User: What surface of the target does the binder cover?

Expert: The antibody Fv is modelled against a patch of helices and neighbouring loops on a PadR family transcriptional regulator from Micrococcales. Every structure and outcome here is a computer prediction, unconfirmed by experiment.

User: The target sequence is MLPLVVLQLIQQEESYGYELVERLTALDLEVSTGLVYPVLNRLERDSLVTTFSRSSPSGPPRKYFALTDAGEIALAVARHQWEQTATAVSEAIELERQ

The starting heavy chain (HC) and light chain (LC), each numbered sequentially, are VH: EVQLVESGGGLVKPGGSLKLSCTASGFTFSDYDMSWVRQTPEKRLEWVAFIENKDGKTYYPDTVKGRFTISRDNAENTLYLQMSSLKSEDTAIYYCARGGMDGLDYWGLGTTLTVSS VL: DIQMTQSPSSLSASLGGRVTITCKASQDVDNDLAWYQHKPGKGPRLLIHYTSLREPGIPSRFSGSGSGRDYSFSISNLEPEDVATYYCLQTFGSYSFGAGTKLELK

Structure prediction before any mutation:
């Protein structure tokens, strides 16, 4: 679930787009800018993340992403749903062993 | 597909004014920063103006600051460049460019401004 | 402002060959360095951003590397469609382009 992982990583540390691709790759998720950037655009459109700048005021800044209050809530909900799914999958696998 | 179509170029005398337009399609215009970049007759590329999607903050190099104004109309999917106090050095092809996370990722075909006596 | 010194200004190379273009920044640009291809009558095309990341659809024969102030762009297995002018762009602060490199095939 790419949106969940993206929200989780941003909650842990504010990031710019390329940095997120590197962080996802470090988790062995086979992702590209073509997969991650549309997710970031949608999260920003839905007001789950916001952007801010850390570069010189004289030129266009490097954009970083941070969670909004709504984004924190969405992350909590998505983590709970994932935990329920993981439990159900584990139970299904245990039934096969029987 | 992303399309950016510039218009409004022409011949202007020094000291004159001109407004360029760029109509965008194929993407949600309001989600993207936008920029103007020009190519001089010497084939150099020069960044001219940048406008953010959220706050509408604008940025200019010193060469045009005070003379050029970038603006956008998100309802019309249109980017503008108002130019005044034009100089012969402003003669160029002017490109509209989209500011994505990969940088200036899509560009139009350009519109030509000639500033000549 | 950050000055970008791009070398060489022009290249002539054979089909199937390899070329390398360099850009040196007047200060550290923290890998915020892109490479563009520009053909007459068209808008510039983004090939590589953040030093080495190829845009979707860009062949692997295009590559970029570097850090700090020193950046390189290479094209291997040159094809006729590679005839163009190439530019670097730093986006660390107040955007600035290299002067361009015109590539021709013999």
């Amino acid at each position: 679930m790419l949106p969940l992982v993206v929200l989780q990583l941003i909650q842990q540390e504010e990031s710019y787009g390329y940095e997120l691709v590197e962080r996802l790759t470090a988790l062995d998720l086979e992702v590209s800018t073509g997969l991650v950037y549309p997710v970031l655009n949608r999260l920003e459109r839905d007001s789950l993340v916001t952007t801010f700048s850390r570069s010189s005021p004289s030129g266009p800044p490097r954009k970083y992403f941070a969670l909004t209050d709504a984004g924190e809530i969405a992350l909590a909900v998505a983590r709970h749903q994932w935990e329920q799914t993981a439990t159900a999958v584990s139970e299904a696998i245990e039934l096969e062993r029987q | 597909e992303v399309q950016l179509v510039e218009s409004g170029g022409g011949l202007v005398k020094p000291g004159g004014s001109l407004k360029l337009s760029c109509t965008a399609s194929g993407f949600t215009f309001s989600d993207y920063d936008m920029s103007w970049v020009r190519q001089t007759p010497e084939k150099r590329l020069e960044w001219v103006a940048f406008i953010e999607n959220k706050d509408g903050k604008t940025y200019y190099p010193d060469t045009v600051k005070g003379r050029f104004t970038i603006s956008r109309d998100n309802a019309e999917n249109t980017l503008y460049l108002q130019m005044s106090s034009l100089k012969s050095e402003d003669t160029a092809i002017y490109y509209c460019a989209r500011g994505g996370m990969d940088g200036l990722d899509y560009w139009g075909l350009g519109t030509t401004l000639t500033v000549s006596s | 402002d950050i000055q970008m010194t791009q070398s060489p200004s022009s290249l002539s190379a054979s089909l199937g060959g390899r070329v390398t273009i360099t850009c040196k920044a007047s200060q550290d640009v923290d890998n915020d360095l892109a490479w563009y291809q520009h053909k007459p009558g068209k808008g510039p095309r983004l090939l590589i951003h953040y030093t080495s990341l190829r845009e979707p659809g860009i062949p692997s024969r295009f590559s970029g590397s570097g850090s700090g102030r020193d950046y390189s762009f290479s094209i291997s297995n040159l094809e006729p469609e590679d005839v163009a002018t190439y530019y670097c762009l730093q986006t660390f602060g107040s955007y600035s382009f290299g002067a361009g490199t015109k590539l021709e095939l013999k």

What happens in round 1, with HC D33L in CDR-H1 and LC D30E in CDR-L1?

Expert: The starting design is the parent, the best so far. It has no reliable pose, so neither aspartate has known contacts. The pair is predicted to weaken binding and is dropped. The variant is also poorly placed, leaving the cause unclear.

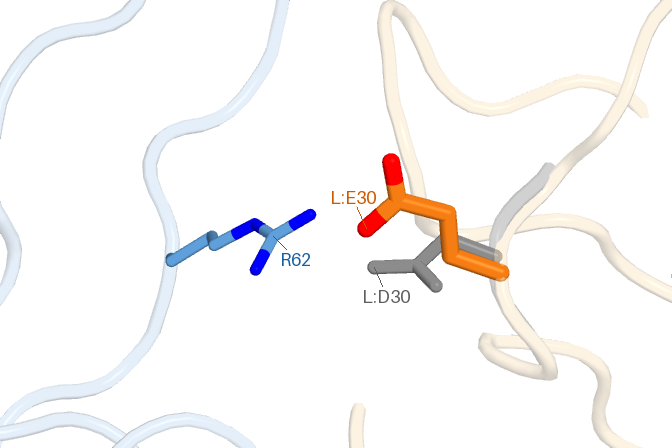
LC D30E near target Arg62, with the old binder laid onto the new pose, the old side chain gray, the new orange and the target blue. Throughout, dashed lines are the polar contacts of just the one model drawn; a bond that most other predictions lack is treated as absent in the text.

User: What about HC Y32P in CDR-H1 with LC Y95F in CDR-L3?

Expert: Neither tyrosine has an established partner. The modelled interface deteriorates. Proline restricts the backbone and phenylalanine lacks the hydroxyl, but no dependable pose implicates either.

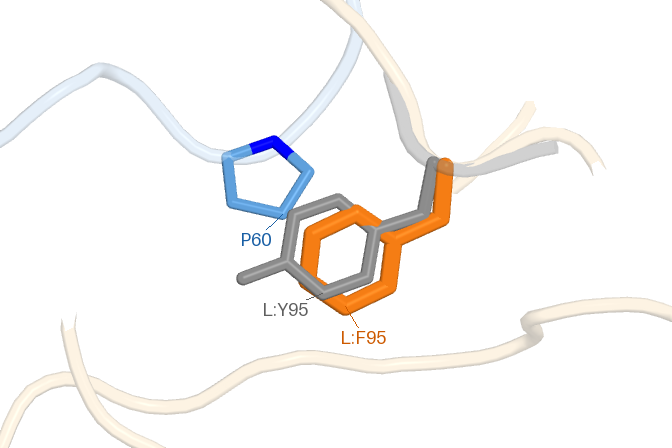
LC Y95F near target Pro60, with the old binder superposed.

User: Round 3 puts both replacements in CDR-L3, LC F92V and Y95R.

Expert: What these rings touch is unknown. Trading them for a small branched side chain and a cation is predicted to be damaging, with the pose still unresolved.

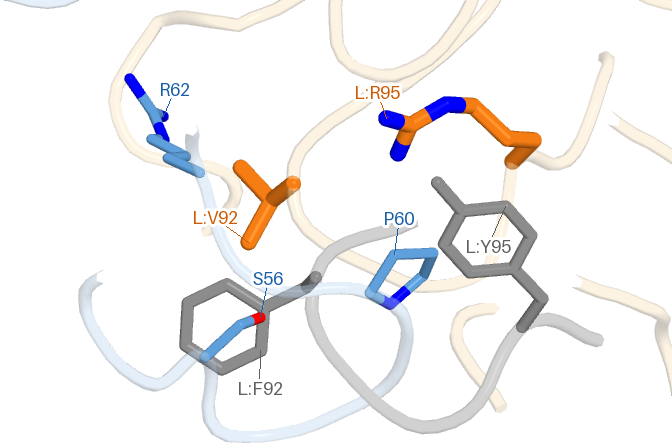
LC F92V and Y95R with target Ser56, Pro60 and Arg62.

User: And HC M101L in CDR-H3 with LC D30F?

Expert: The methionine and aspartate have no assignable contacts. This more hydrophobic pair is expected to reduce affinity, and no clear pose emerges to explain it.

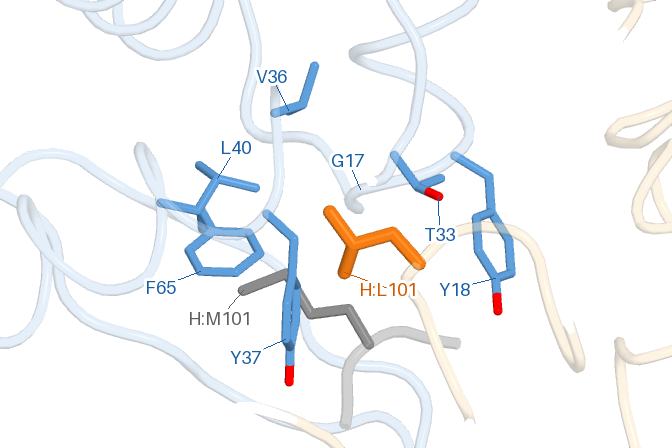
HC M101L among target Tyr18, Thr33, Tyr37 and Leu40.

User: How do HC T28D in CDR-H1 and LC Y95V fare?

Expert: Neither original residue can be placed on the target. Adding a charge and removing a ring is predicted to weaken binding, for reasons the uncertain pose cannot reveal.

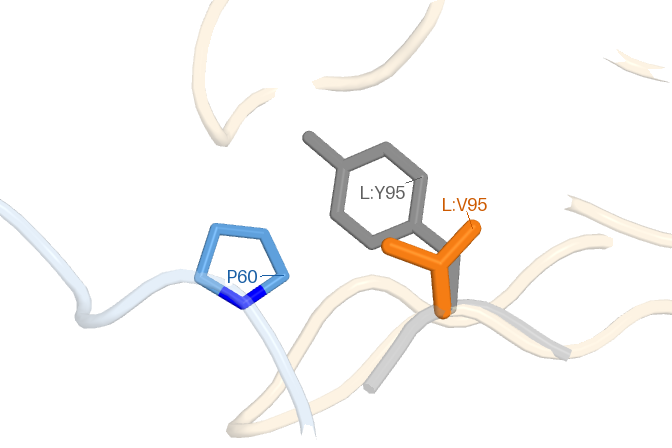
LC Y95V near target Pro60, with the old binder superposed.

User: Round 6 combines HC D33S with HC D102S in CDR-H3.

Expert: Both aspartates lack defined partners. With serines, the modelled interface deteriorates. Two negative charges are gone, though no trustworthy contacts show whether that matters.

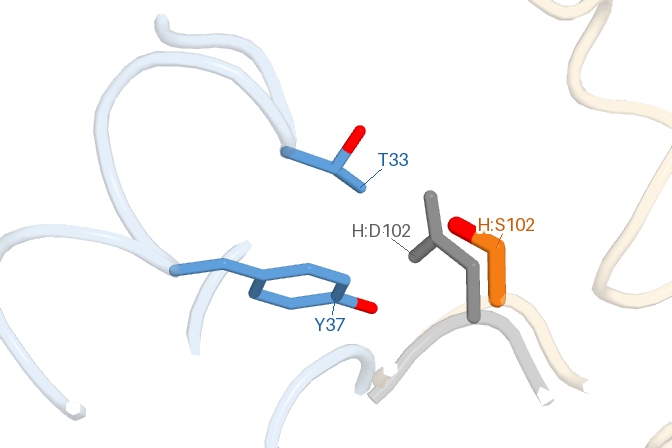
HC D102S with target Thr33 and Tyr37.

User: What of HC Y59P in CDR-H2 and LC Y50K in CDR-L2?

Expert: The contacts of these tyrosines are undetermined. Their replacement is predicted to be damaging. Both loops lose aromatic surface, and the placement stays uncertain.

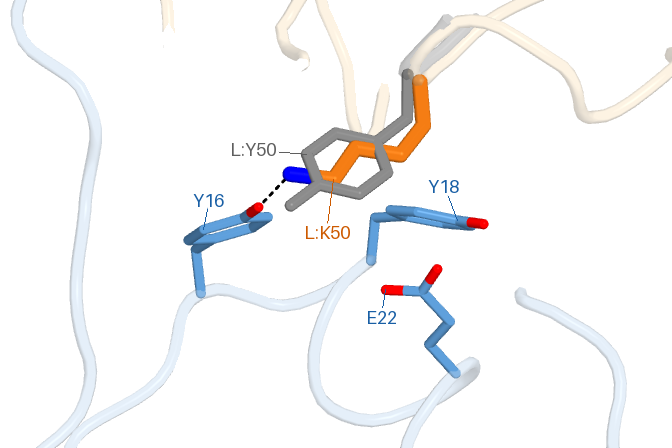
LC Y50K near target Tyr16, Tyr18 and Glu22, with the old binder superposed.

User: And HC F50R in CDR-H2 with HC D102I?

Expert: Neither starting residue has a reliable contact. The pair, which makes the binder more positive, is expected to reduce affinity and yields no settled pose.

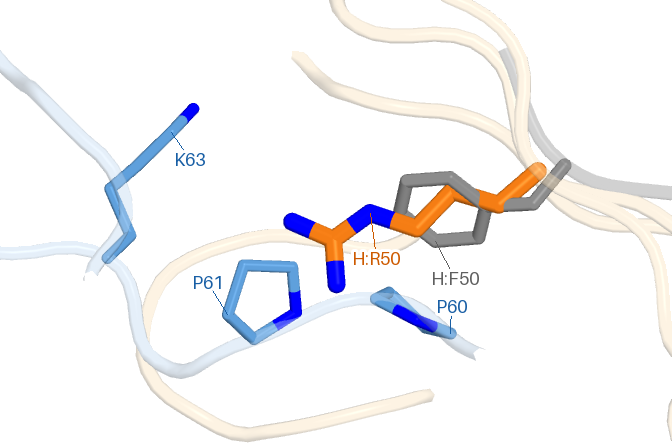
HC F50R with target Pro60, Pro61 and Lys63.

User: Round 9 has HC F50L with LC L53F in CDR-L2.

Expert: What the phenylalanine and leucine touch is unclear. The modelled interface deteriorates, even though both sites stay hydrophobic, and no contacts account for it.

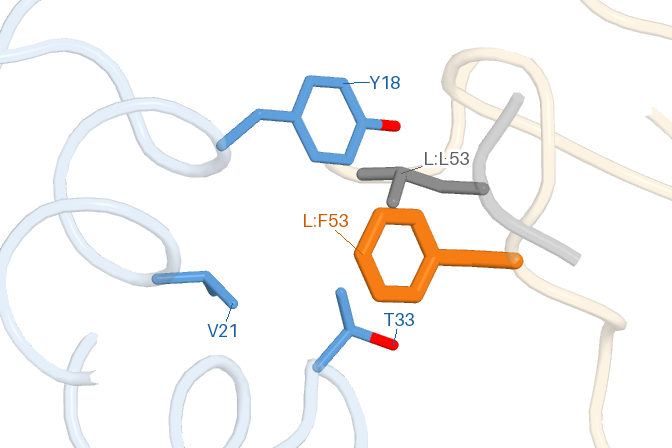
LC L53F with target Tyr18, Val21 and Thr33.

User: What about HC D33T and LC D30N?

Expert: These aspartates still have no identified partners. Neutral polar substitutes are predicted to weaken binding, again without an interpretable pose.

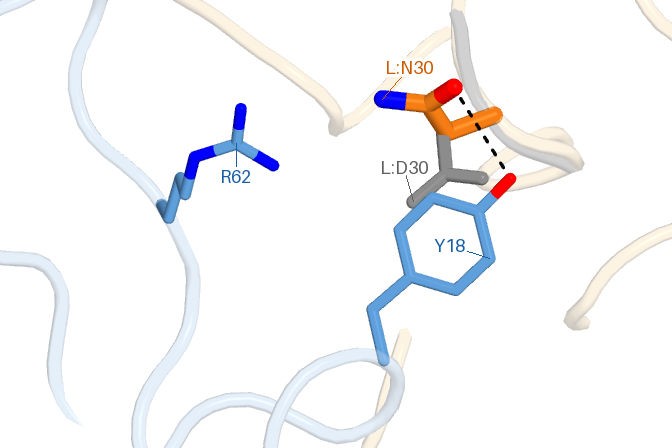
LC D30N near target Tyr18 and Arg62, with the old binder superposed.

User: How about HC D31P in CDR-H1 and LC D32Y in CDR-L1?

Expert: Neither aspartate has known contacts. Removing these charges is predicted to be damaging, and the pose remains doubtful. The starting design is still the parent.

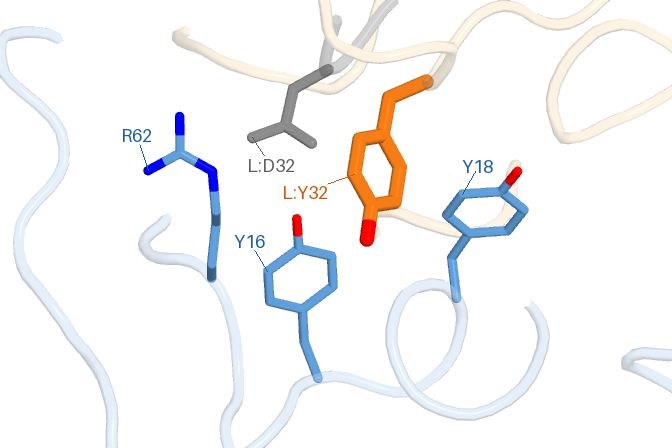
LC D32Y with target Tyr16, Tyr18 and Arg62.

User: Round 12 changes neighbours in CDR-H3, HC G100I and M101F.

Expert: The glycine and methionine have no assignable contacts. The pair is predicted to strengthen binding greatly and becomes the parent.

A credible pose now appears. HC Ile100 rests against target Thr33 and Tyr37, while HC Phe101 nestles among target Gly17, Tyr18, Thr33, Tyr37 and Leu40. The branched side chain and ring probably anchor the loop by burying this largely nonpolar helical surface, although their separate contributions are unknown.

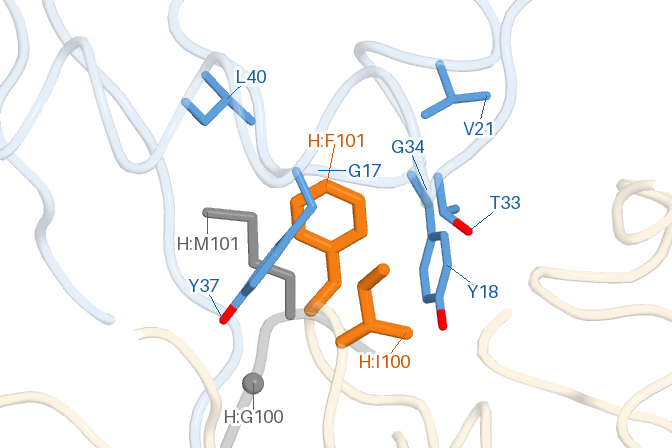
HC G100I and M101F among target Gly17, Tyr18, Thr33, Tyr37 and Leu40.

User: What do LC L53D and F92Y do to that parent?

Expert: LC Leu53 only grazes target Tyr18 and Val21, and LC Phe92 brushes target Arg62. Together the replacements are predicted to be advantageous, and both are carried forward.

LC Tyr92 lies against Arg62, and framework HC Trp47 gains contact with target Gly59. LC Asp53 sits near target Glu22, an unfavorable meeting of like charges. Aromatic packing on the arginine may outweigh that, but neither replacement is isolated.

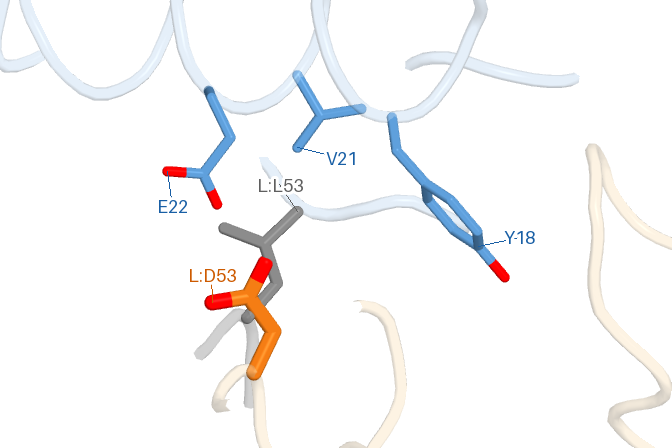
LC L53D with target Tyr18, Val21 and Glu22.

User: Round 14 pairs HC G103A in CDR-H3 with LC D30E.

Expert: HC Gly103 makes a backbone hydrogen bond to target Tyr18. LC Asp30 engages target Arg62 through packing, a salt bridge and a backbone hydrogen bond. The change is expected to reduce affinity, so the parent stays.

The hydrogen bonds and that salt bridge survive, but LC Glu30 and HC Asp102 do not pack on Arg62, and HC Trp47 leaves target Gly59. Either the longer acid or the added methyl may loosen the fit.

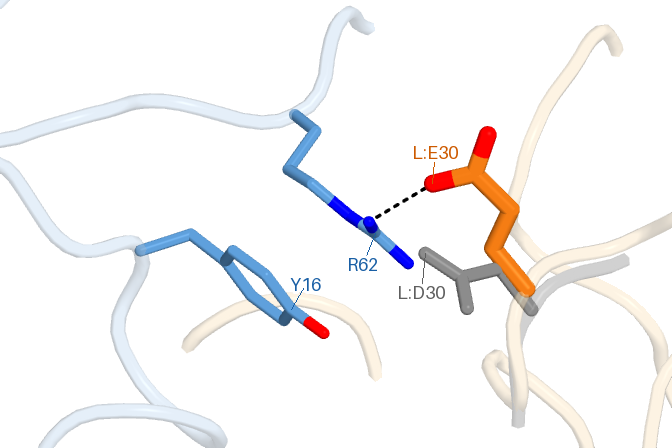
LC D30E with target Tyr16 and Arg62.

User: And LC D30E with HC G99N, also in CDR-H3?

Expert: HC Gly99 skims target Tyr37, while LC Asp30 holds Arg62 as before. The modelled interface deteriorates, and the pair is dropped.

HC Asn99 adds no real contact. LC Glu30 again keeps its bonds without the packing, HC Trp47 loses Gly59, and HC Asp102 loses both packing and its salt bridge to Arg62. The recurring pattern suggests that the shorter aspartate fits better, though D30E never appears alone.

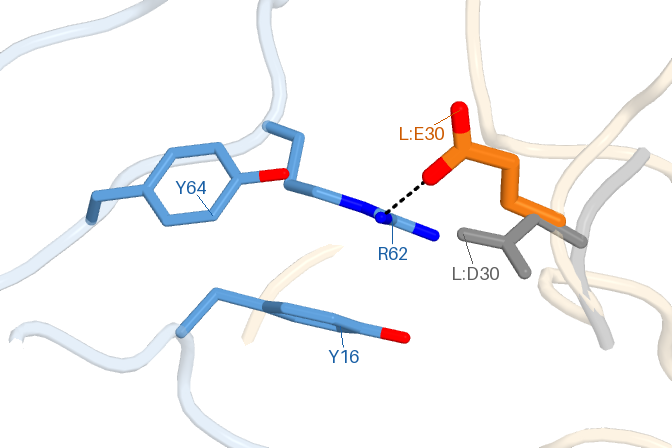
LC D30E with target Tyr16, Arg62 and Tyr64.

User: What about LC N31K in CDR-L1 with LC Y95W?

Expert: LC Asn31 has no consistent target contact, and LC Tyr95 sits against target Pro60. These replacements are predicted to weaken binding and are not kept.

LC Lys31 finds no steady partner, LC Trp95 still meets Pro60, and HC Ile100 gains a backbone hydrogen bond to target Tyr18. However, target Arg62 loses its salt bridge with HC Asp102 and its packing with that residue and LC Tyr92. The bulkier ring or added positive charge may disturb the arginine's surroundings.

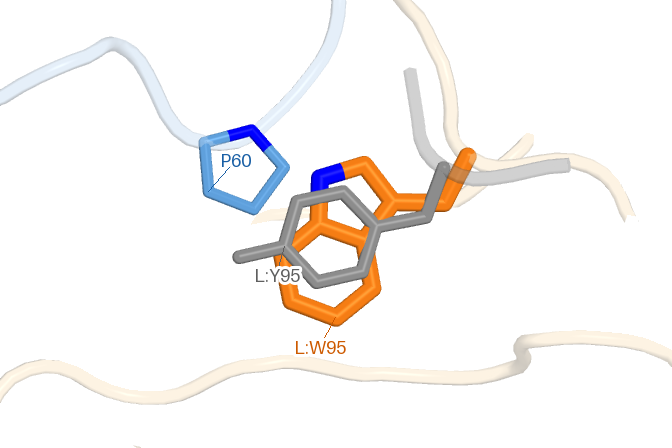
LC Y95W with target Pro60.

User: Round 17 brings HC I100N and LC D32L.

Expert: HC Ile100 covers target Thr33 and Tyr37, and LC Asp32 forms a salt bridge with target Arg62. The pair is predicted to be severely damaging, leaving the parent in place.

The pose shifts. HC Asn100 only grazes target Tyr37 and Asn41, and LC Leu32 hardly reaches Arg62. HC Asp31, Tyr32 and Phe101 lose contacts with target Asn41, Tyr37 and Gly17, respectively. HC Asn53 gains a hydrogen bond to target Lys63, and Phe101 picks up target Asn41 and Phe65. These apparently cannot offset losing both a hydrophobic anchor and a charge pair.

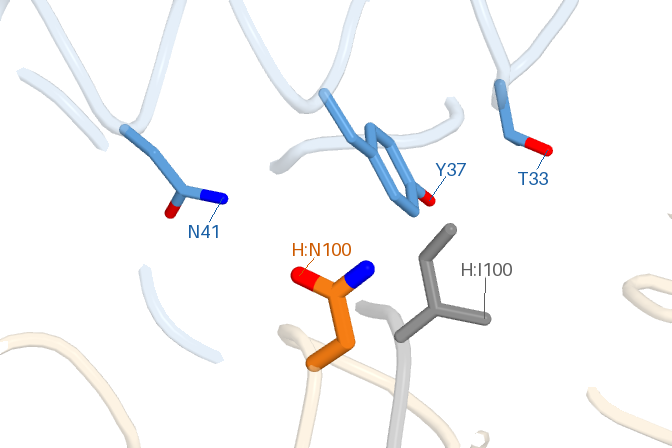
HC I100N with target Thr33, Tyr37 and Asn41.

User: And HC K54N in CDR-H2 with LC D53L?

Expert: HC Lys54 packs against target Glu44 and forms a salt bridge with it, while LC Asp53 lies near target Glu22. The combination is expected to reduce affinity and is dropped.

The restored LC Leu53 removes the like-charge pairing and meets target Val21, but HC Asn54 has no lasting contact. The hydrogen bond to target Tyr16 passes from LC Tyr50 to LC Asp32, and HC Asp102 loses its hold on target Arg62. The lost salt bridges plausibly outweigh any relief.

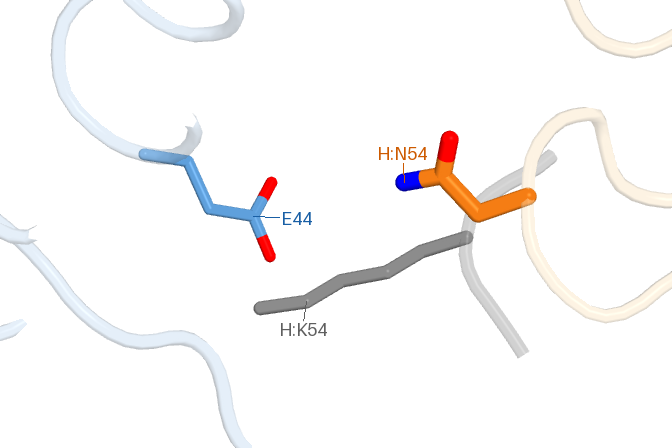
HC K54N with target Glu44.

User: Which design is best overall?

Expert: The round 13 design, carrying HC G100I and M101F with LC L53D and F92Y. It is predicted to bind far more strongly than the start, with moderate confidence in its interface.

Its sequence is VH: EVQLVESGGGLVKPGGSLKLSCTASGFTFSDYDMSWVRQTPEKRLEWVAFIENKDGKTYYPDTVKGRFTISRDNAENTLYLQMSSLKSEDTAIYYCARGIFDGLDYWGLGTTLTVSS VL: DIQMTQSPSSLSASLGGRVTITCKASQDVDNDLAWYQHKPGKGPRLLIHYTSDREPGIPSRFSGSGSGRDYSFSISNLEPEDVATYYCLQTYGSYSFGAGTKLELK

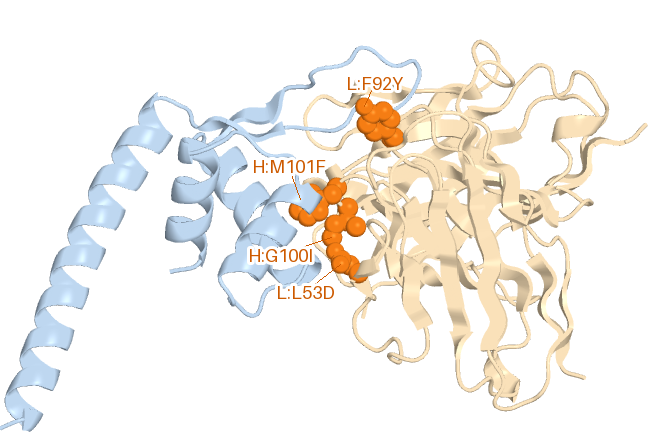
The final complex, target pale blue and binder pale orange, with changed side chains as orange spheres.

User: So what does this target want from a binder?

Expert: The predictions favor hydrophobic bulk at HC 100 and 101, with isoleucine and phenylalanine covering the helical patch around target Tyr18, Thr33, Tyr37 and Leu40. They also favor surrounding target Arg62 with aspartates at LC 30, LC 32 and HC 102, plus tyrosine at LC 92.

Aromatic HC Trp47, Phe50 and Tyr59 and LC Tyr95 cover the target's Pro60 loop, while LC Tyr50 meets target Tyr16 and Tyr18. Complementary charges complete the interface, pairing HC Asp31, Asp33 and Lys54 with target Arg45, Lys63 and Glu44, respectively.

The models disfavor a polar residue at HC 100, removing salt bridges, and enlarging side chains at HC 99, HC 103, LC 30 or LC 95. All replacements come in pairs, so each of these preferences remains an inference.